# Design review: a minibinder for ribosomal protein uL29

The target was large ribosomal subunit protein uL29 from a Candidatus Diapherotrites archaeon.

Target sequence: MKINEIKAMSEQTLQEQVAIFKADLAREKALVAGGTRPDNPGKIKSVRKTIARLLTVLNAKKREEKIKKNKK

Starting binder sequence: PSGAELVAVINEAVAIIREGRADPTEANLRRLFEIRARVERVLREVRRENAGDDSDDVASSIFLLELTIRGASRSIAVVERAMRGLPPPQ

Predicted structure:
């Protein structure tokens, strides 16, 4: 999914996706701490990259909302 | 499916998830089942149409669709509990 398509997602969608991922990540970290290897390290890297892009877009949307309110 | 269709189905799924959480009714439970099935079908189409494509764009599409399905499944369990009292699902 391209960055422009991620930008087309609503702020609510971006927030929900991040929340679901954080729950999955917490479970994965608990498994690793217990000595279980991650299923696929290459997938984990790609997943982290995707989440970073979601957060970048979400934070940009929040910043734009604050700028518009301050100018008015 | 196009990028615009992926965005639309994910946005709609999240809206239904949030509505079911706010108003746990039989109608909203049916909407959750229906949207999960639709996202699952879209995911199968993306995998089929992009077989052998290792790009970040395809990988992110698959990941976000899978995440949406997990969110819908969790929401179904939560709504069912809210409608029927509080025994946890098995």
């Amino acid at each position: 999914m391209k960055i422009n398509e991620i930008k087309a997602m609503s702020e609510q969608t971006l927030q929900e996706q991040v929340a679901i991922f954080k729950a999955d990540l917490a479970r994965e970290k608990a498994l690793v701490a217990g000595g279980t290897r991650p299923d696929n390290p290459g997938k984990i890297k790609s997943v982290r990259k995707t989440i970073a892009r979601l957060l970048t877009v979400l934070n940009a949307k929040k910043r734009e909302e604050k700028i518009k309110k301050n100018k008015k | 499916p196009s990028g615009a269709e992926l965005v639309a189905v994910i946005n709609e799924a999240v809206a239904i998830i949030r509505e079911g959480r706010a108003d746990p009714t039989e109608a909203n439970l049916r909407r959750l089942f229906e949207i999960r099935a639709r996202v699952e079908r879209v995911l199968r189409e993306v995998r089929r149409e992009n077989a052998g494509d290792d790009s970040d764009d395809v990988a992110s599409s698959i990941f976000l669709l899978e995440l949406t399905i997990r969110g819908a499944s969790r929401s179904i369990a939560v709504v069912e509990r809210a409608m029927r009292g509080l025994p946890p699902p098995q």

All structures were predicted, and the binding outcomes were computed from them rather than measured.

## Round 1

Changing the binder's Leu64 to Ile and Arg74 to Met left predicted affinity about the same, and the starting design remained the parent. On the binder's third helix, Ile64 still lay against target Met1 and Thr50 but no longer reached Leu54. Met74, like the arginine, only grazed the target. A similarly sized hydrophobic side chain appeared tolerable at 64.

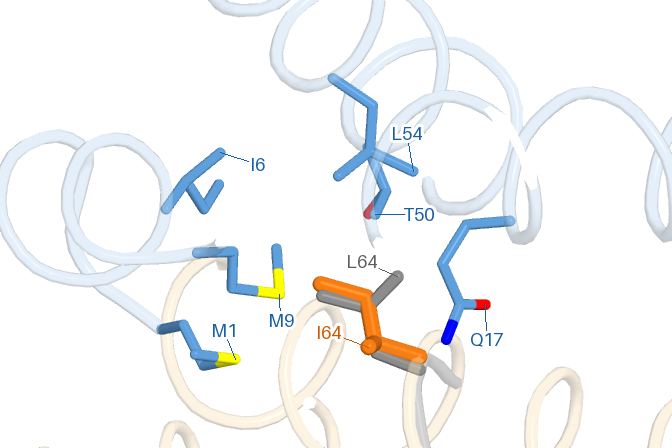
Leu64 to Ile near target Met1, Thr50 and Leu54, with the old side chain gray, the new one orange and target residues blue. In every panel, a dashed line is a polar contact in that particular model; a bond that most other predictions lack is treated as absent in the text.

## Round 2

With Val7 to Gln, Asn11 to Arg and Ser60 to Val, the modelled grip loosened sharply, and the parent stayed. The variant could not be placed reliably on the target. In the parent, first-helix Val7 had rested against target Met1, Glu5, Ala8 and Met9, while Asn11 hydrogen-bonded to target Thr13 and the Ser10 backbone. Binder Ser60 had bonded to the target's Met1 backbone, which a valine side chain cannot do. Any of the substitutions could have been responsible.

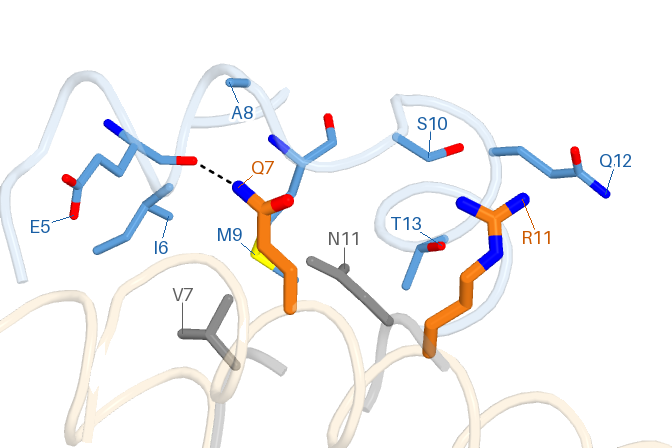
Val7 to Gln and Asn11 to Arg, with target Glu5, Ala8, Met9, Ser10 and Thr13.

## Round 3

Asn11 to Leu with Thr68 to Val was predicted to be strongly affinity-reducing and was dropped. Again no dependable complex emerged. Both substitutions roughly preserved size while removing polar groups, those that had bonded binder Asn11 to target Ser10 and Thr13, and binder Thr68 to target Gln17. Shape alone was apparently insufficient at one or both sites.

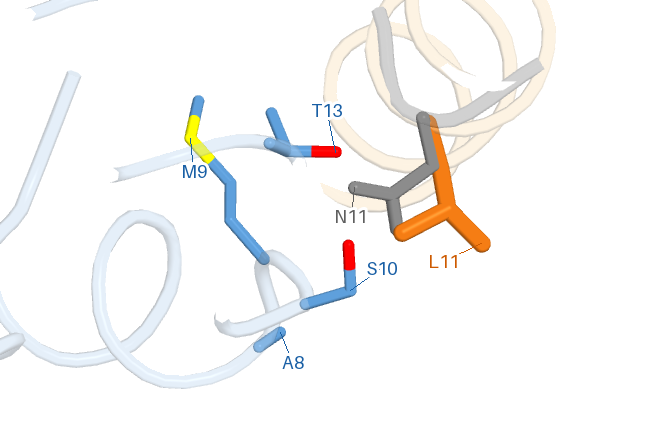
Asn11 to Leu, overlaid on the parent's pose, with target Ala8, Met9, Ser10 and Thr13.

## Round 4

According to the model, Ile10 to Met with Arg74 to Tyr likely enhanced binding, and this variant became the parent. Ile10 had leaned on target Met9, whereas the longer, flexible methionine reached target Met1. Binder Val14 also picked up target Gln12. Tyr74 made no lasting contact, so position 10 offered the more direct explanation, though it was not tested alone.

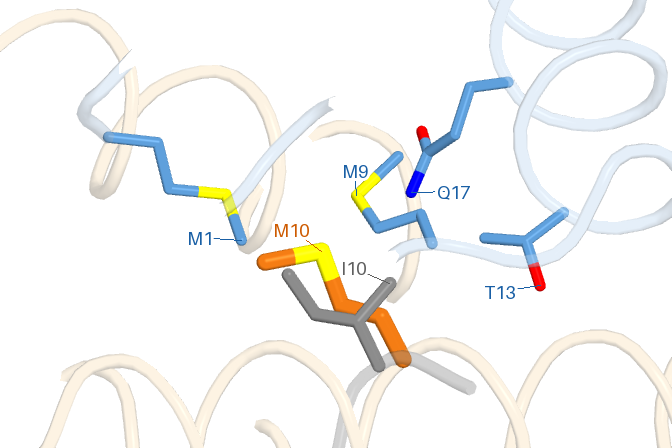
Ile10 to Met, with target Met1, Met9, Thr13 and Gln17.

## Round 5

Arg18 to Glu, Ala59 to Asp and Phe63 to Lys likely made a much looser binder than the parent, which was kept. The model settled on no trustworthy pose. Binder Arg18 had formed a salt bridge with target Glu16, which a glutamate would tend to repel. Binder Phe63 had covered target Phe21, Val47, Thr50 and Ile51, a largely nonpolar patch ill suited to lysine. Asp59 added further charge where alanine had just brushed target Ser46.

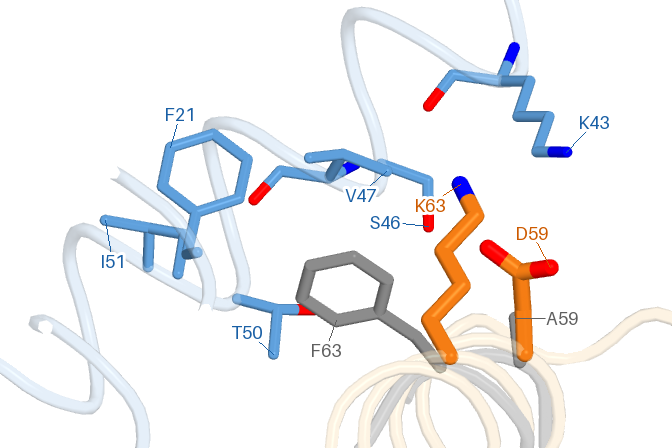
Phe63 to Lys and Ala59 to Asp, overlaid on the parent's pose, with target Phe21, Ser46, Val47, Thr50 and Ile51.

## Round 6

Predicted affinity went down for Leu64 to Ala with Tyr74 to Asn, so neither was carried forward. Ala64 made a backbone hydrogen bond to target Gln17 but gave up leucine's contacts with target Thr50 and Leu54. Binder Arg70 also came close to the like-charged target Arg27. Since neither residue at 74 engaged the target, lost hydrophobic bulk at 64 was the likelier cause.

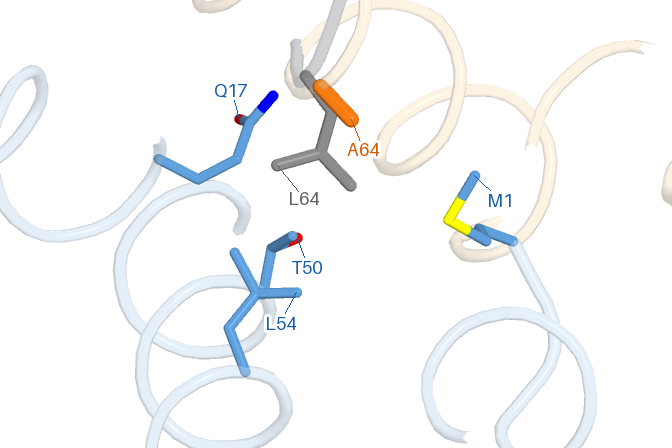
Leu64 to Ala, with target Met1, Gln17, Thr50 and Leu54.

## Round 7

Leu6 to Val with Ser61 to Thr improved computed affinity and gave a new parent. Thr61 preserved serine's hydrogen bond to the target's Met1 backbone, and Val6, like leucine, only skimmed that residue. Binder Asn11 gained contact with target Met9, while binder Arg18 lost its salt bridge to Glu16. These small shifts did not clearly explain the gain.

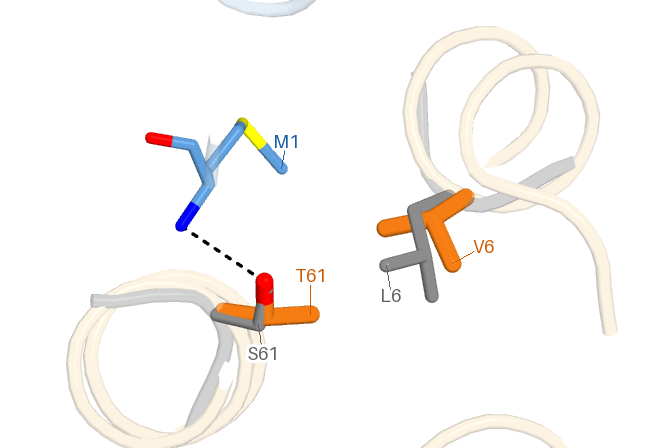
Ser61 to Thr and Leu6 to Val beside target Met1.

## Round 8

The predicted grip neither tightened nor loosened with Met10 to Leu and Phe63 to Tyr, and the parent stood. Met10 had been touching both target Met1 and Met9, which leucine met only lightly. Tyr63 held target Val47 but lost Phe21, Thr50 and Ile51, while binder Arg18 gained a hydrogen bond to target Gln12. The ring's full set of contacts thus seemed dispensable.

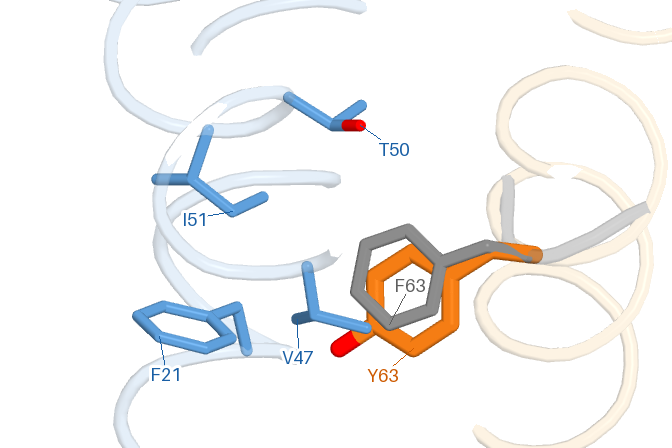
Phe63 to Tyr, with target Phe21, Val47, Thr50 and Ile51.

## Round 9

Asn11 to Phe, Asp56 to Glu and Asp57 to Glu were together computed to be heavily affinity-reducing and were discarded. No credible bound arrangement was found. Phenylalanine could not supply Asn11's side-chain hydrogen bonds. The binder's Asp56 and Asp57 had paired with target Lys49 and Lys2 respectively, and the glutamates kept the charge but may have misplaced it.

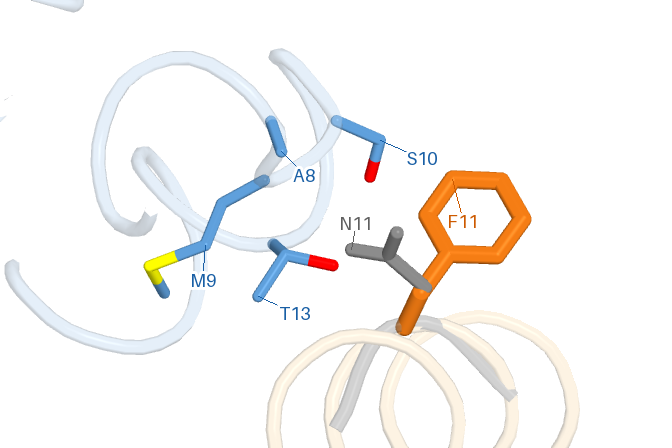
Asn11 to Phe, overlaid on the parent's pose, with target Ala8, Met9, Ser10 and Thr13.

## Round 10

By the model's account, Thr61 to Ala with Phe63 to Leu likely diminished binding greatly, leaving the parent in place. Ala61 touched target Met1 without hydrogen-bonding to it, and Leu63 kept target Val47 and Thr50 but lost Phe21 and Ile51. Binder Asp57 also lost its salt bridge to target Lys2, and Leu64 slipped off Met1. Tyr63 had shed more contacts without a net penalty, so the disturbance around the target's N-terminus may have mattered as well.

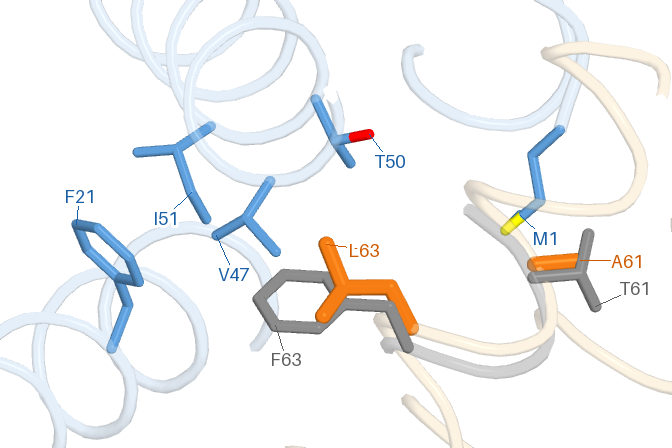
Phe63 to Leu and Thr61 to Ala, with target Met1, Phe21, Val47, Thr50 and Ile51.

## Round 11

Ile17 to Met, Glu34 to Ala and Leu67 to Gln likely made a tighter binder, which became the parent. Leu67 had simply rested against target Gln17, Ile20 and Phe21. Glutamine kept the latter two contacts and added hydrogen bonds to the Gln17 side chain and the backbone of Gln17 and Phe21, suiting a site that mixes polar and nonpolar groups.

Binder Asn11 gained a bond to target Ser10 and Arg18 regained its bridge to Glu16, although Thr61 lost its hydrogen bond and Phe63 lost Phe21 and Thr50. Binder Met17 was marginal to the interface and second-helix Ala34 lay outside it, making Gln67 the probable, though unisolated, contributor.

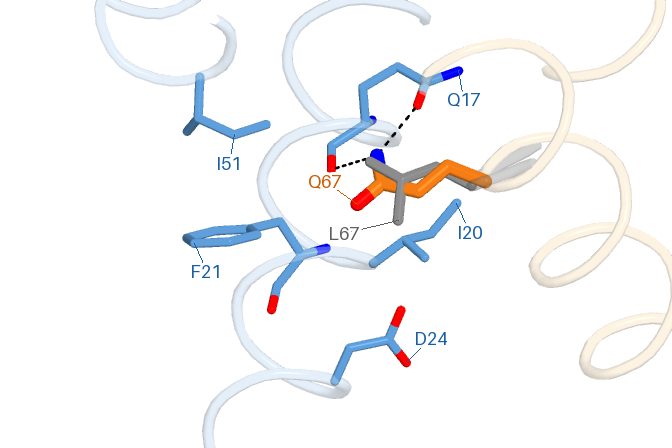
Leu67 to Gln, with target Gln17, Ile20, Phe21 and Asp24.

## Round 12

Predicted affinity fell steeply for Asp57 to Lys with Leu64 to Asn, and the variant was set aside. Its position on the target was too uncertain to interpret. Lysine put a positive charge where binder Asp57 had paired with target Lys2. Asparagine put a polar amide where binder Leu64 had nestled among target Met1, Gln17, Thr50 and Leu54. Either mismatch might have sufficed.

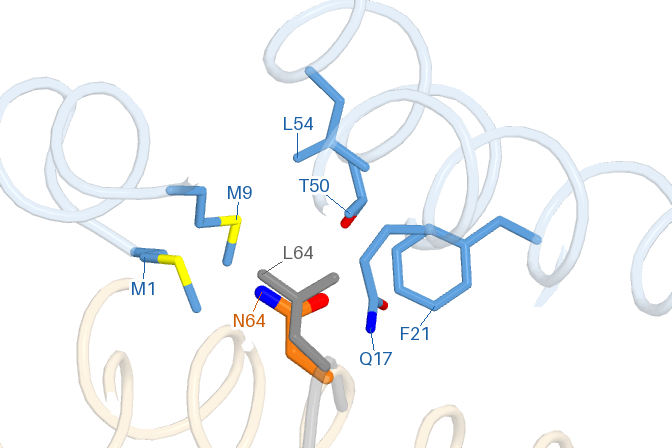
Leu64 to Asn, with target Met1, Gln17, Thr50 and Leu54.

## Round 13

Gln67 to Arg with Arg70 to Lys left computed affinity far below that of the parent, which was retained. Arg67 still touched target Ile20 and formed a salt bridge with Asp24, but abandoned glutamine's hydrogen bonds to target Gln17 and Phe21. Lys70 kept the bridge to Asp24 while sitting near the like-charged target Arg27. The extra salt bridge apparently could not offset these costs.

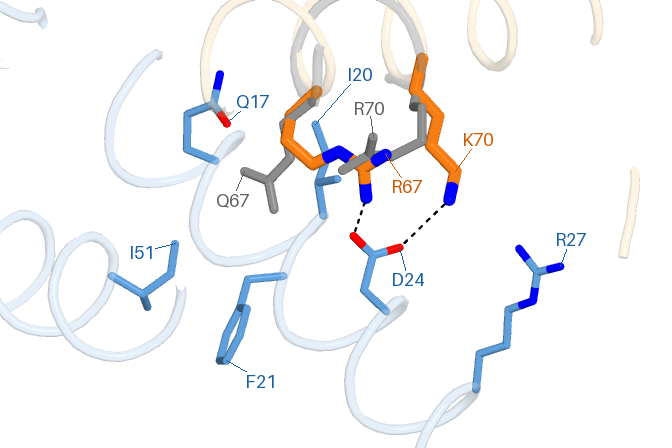
Gln67 to Arg and Arg70 to Lys, with target Gln17, Ile20, Phe21, Asp24 and Arg27.

## Round 14

With Arg18 to Lys and Asp56 to Asn, the modelled grip was essentially unchanged, and the parent continued. Lys18 stayed against target Gln12 without bridging to Glu16, and Asn56 lost the bridge to target Lys49. Neither ion pair appeared essential, perhaps because such pairs contribute little when exposed to water.

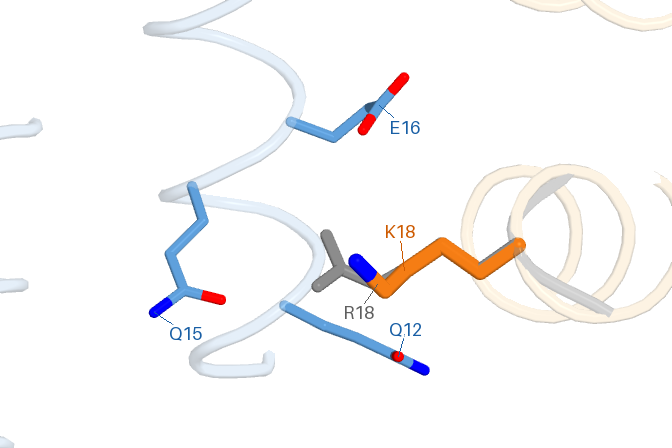
Arg18 to Lys, with target Gln12, Gln15 and Glu16.

## Round 15

Val7 to Ile, Met10 to Ile and Val14 to Phe were predicted to be affinity-reducing and were not adopted. Ile7 added contact with target Met1, while Ile10 lost it. Phe14 left target Gln12 and extended to Gln17 and Ile20. Binder Leu64 lost its hold on Gln17, and Asn11 lost a bond to Ser10, suggesting that added bulk on the first helix displaced useful interactions.

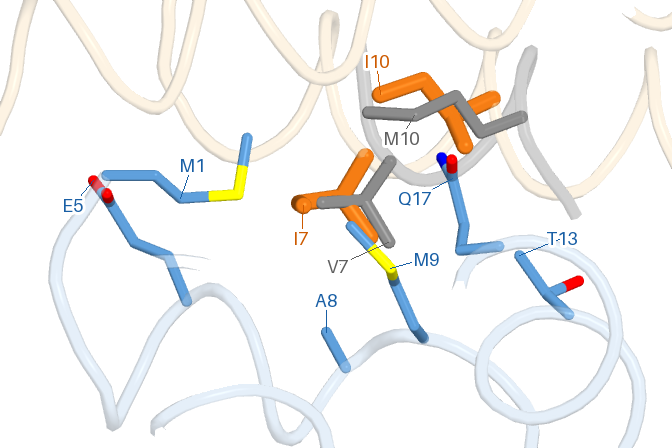
Val7 to Ile and Met10 to Ile, with target Met1, Glu5, Ala8 and Met9.

## Round 16

The model indicated that Met10 to Asn, Phe63 to Ile and Arg70 to Lys likely diminished binding, so the parent was kept. Asn10 traded contacts with target Met1 and Met9 for a hydrogen bond to Gln17, and binder Asn11 lost its contacts with target Ala8 and Met9. Ile63 touched target Ser46 and Thr50 as well as Val47, and Lys70 still bridged to Asp24. Losing nonpolar cover at 10 was a plausible cause, but the effects could not be separated.

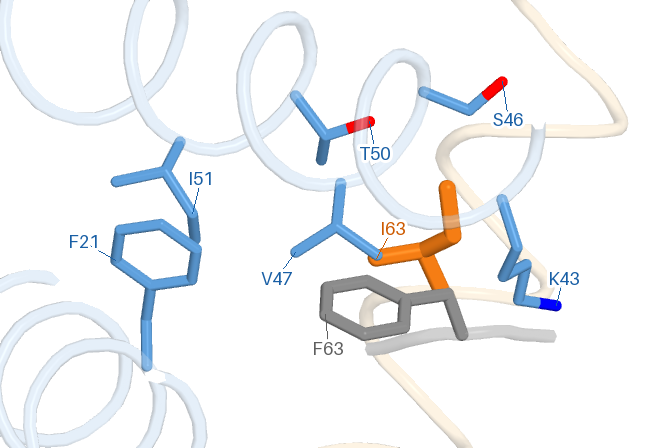
Phe63 to Ile, with target Phe21, Ser46, Val47 and Thr50.

## Round 17

Leu64 to Asn with Arg70 to Asn likely made a far looser binder and did not replace the parent. Asn64 kept only the backbone hydrogen bond to target Gln17, losing all of leucine's packing. Asn70 no longer engaged target Asp24. Binder Gln67 also lost its bonds to Gln17, so the weakening seemed to spread along the third helix.

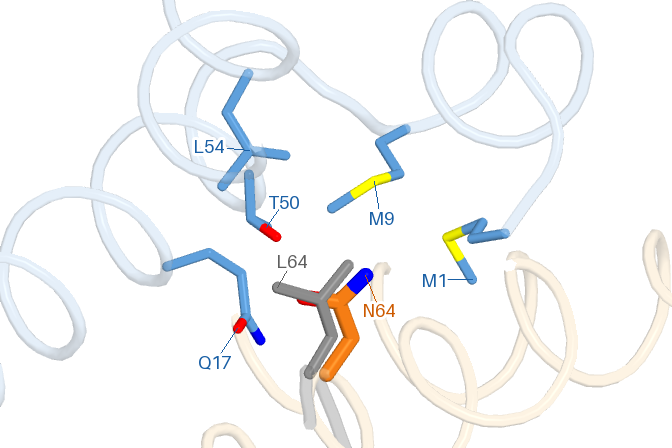
Leu64 to Asn, with target Met1, Met9, Gln17, Thr50 and Leu54.

## Round 18

Predicted affinity dropped sharply for Asn11 to Asp with Gln67 to His, and the parent stayed. Asp11 still bonded to target Ser10 and Thr13 but lost contact with Met9 and the bond to the Ala8 backbone, consistent with aspartate lacking asparagine's donor group. His67 stayed against target Ile20 and Phe21 but exchanged glutamine's hydrogen bonds for one to Asp24. Both sites may have needed an amide.

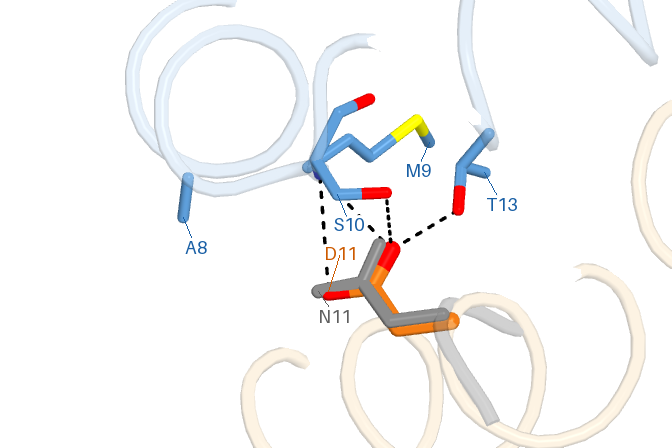
Asn11 to Asp, with target Ala8, Met9, Ser10 and Thr13.

## The final design

The best design came from round 11 and was predicted to bind far better than the start. It carried Leu6 to Val, Ile10 to Met, Ile17 to Met, Glu34 to Ala, Ser61 to Thr, Leu67 to Gln and Arg74 to Tyr.

Final binder sequence: PSGAEVVAVMNEAVAIMREGRADPTEANLRRLFAIRARVERVLREVRRENAGDDSDDVASTIFLLEQTIRGASYSIAVVERAMRGLPPPQ

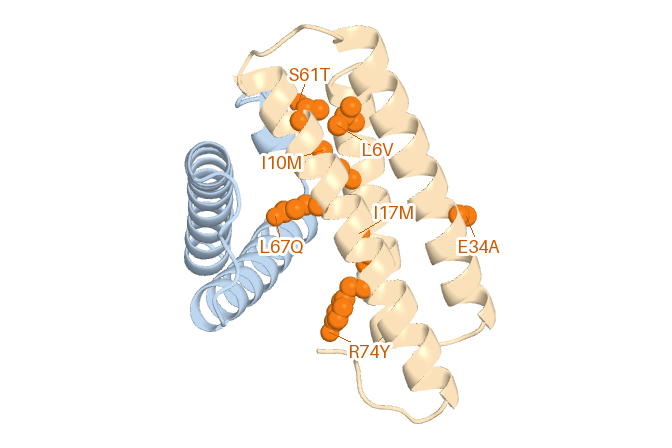
The final complex, with the target pale blue, the binder pale orange and side chains that differ from the start as orange spheres.

## What the target wants

The binder's first and third helices carried the modelled interface. Because substitutions always came in groups, each positional preference remains an inference.

The predictions favored amides at binder positions 11 and 67: asparagine facing target Ala8, Ser10 and Thr13, and glutamine facing target Gln17 and Phe21. Every variant that replaced either fared much worse. They also favored hydrophobic side chains around target Met1 and Met9, with methionine at binder position 10 and leucine at 64, where it also reached target Thr50 and Leu54. Leucine at 10 and isoleucine at 64 were tolerated, as was tyrosine for Phe63 beside target Val47.

The favored design also kept compact valines at 7 and 14, Ser60 and Thr61 at target Met1, and Thr68 bonded to target Gln17. Binder Asp57, Arg70 and Arg21 paired with target Lys2, Asp24 and Glu16 respectively, while the salt bridges from binder 18 and 56 seemed optional.

The predictions argued against small or polar side chains at 64, nonaromatic ones at 63, added bulk at 7 and 14, and charge reversal at 18 or 57. Above all, they disfavored trading the amide hydrogen bonds at 11 and 67 for bulk or charge.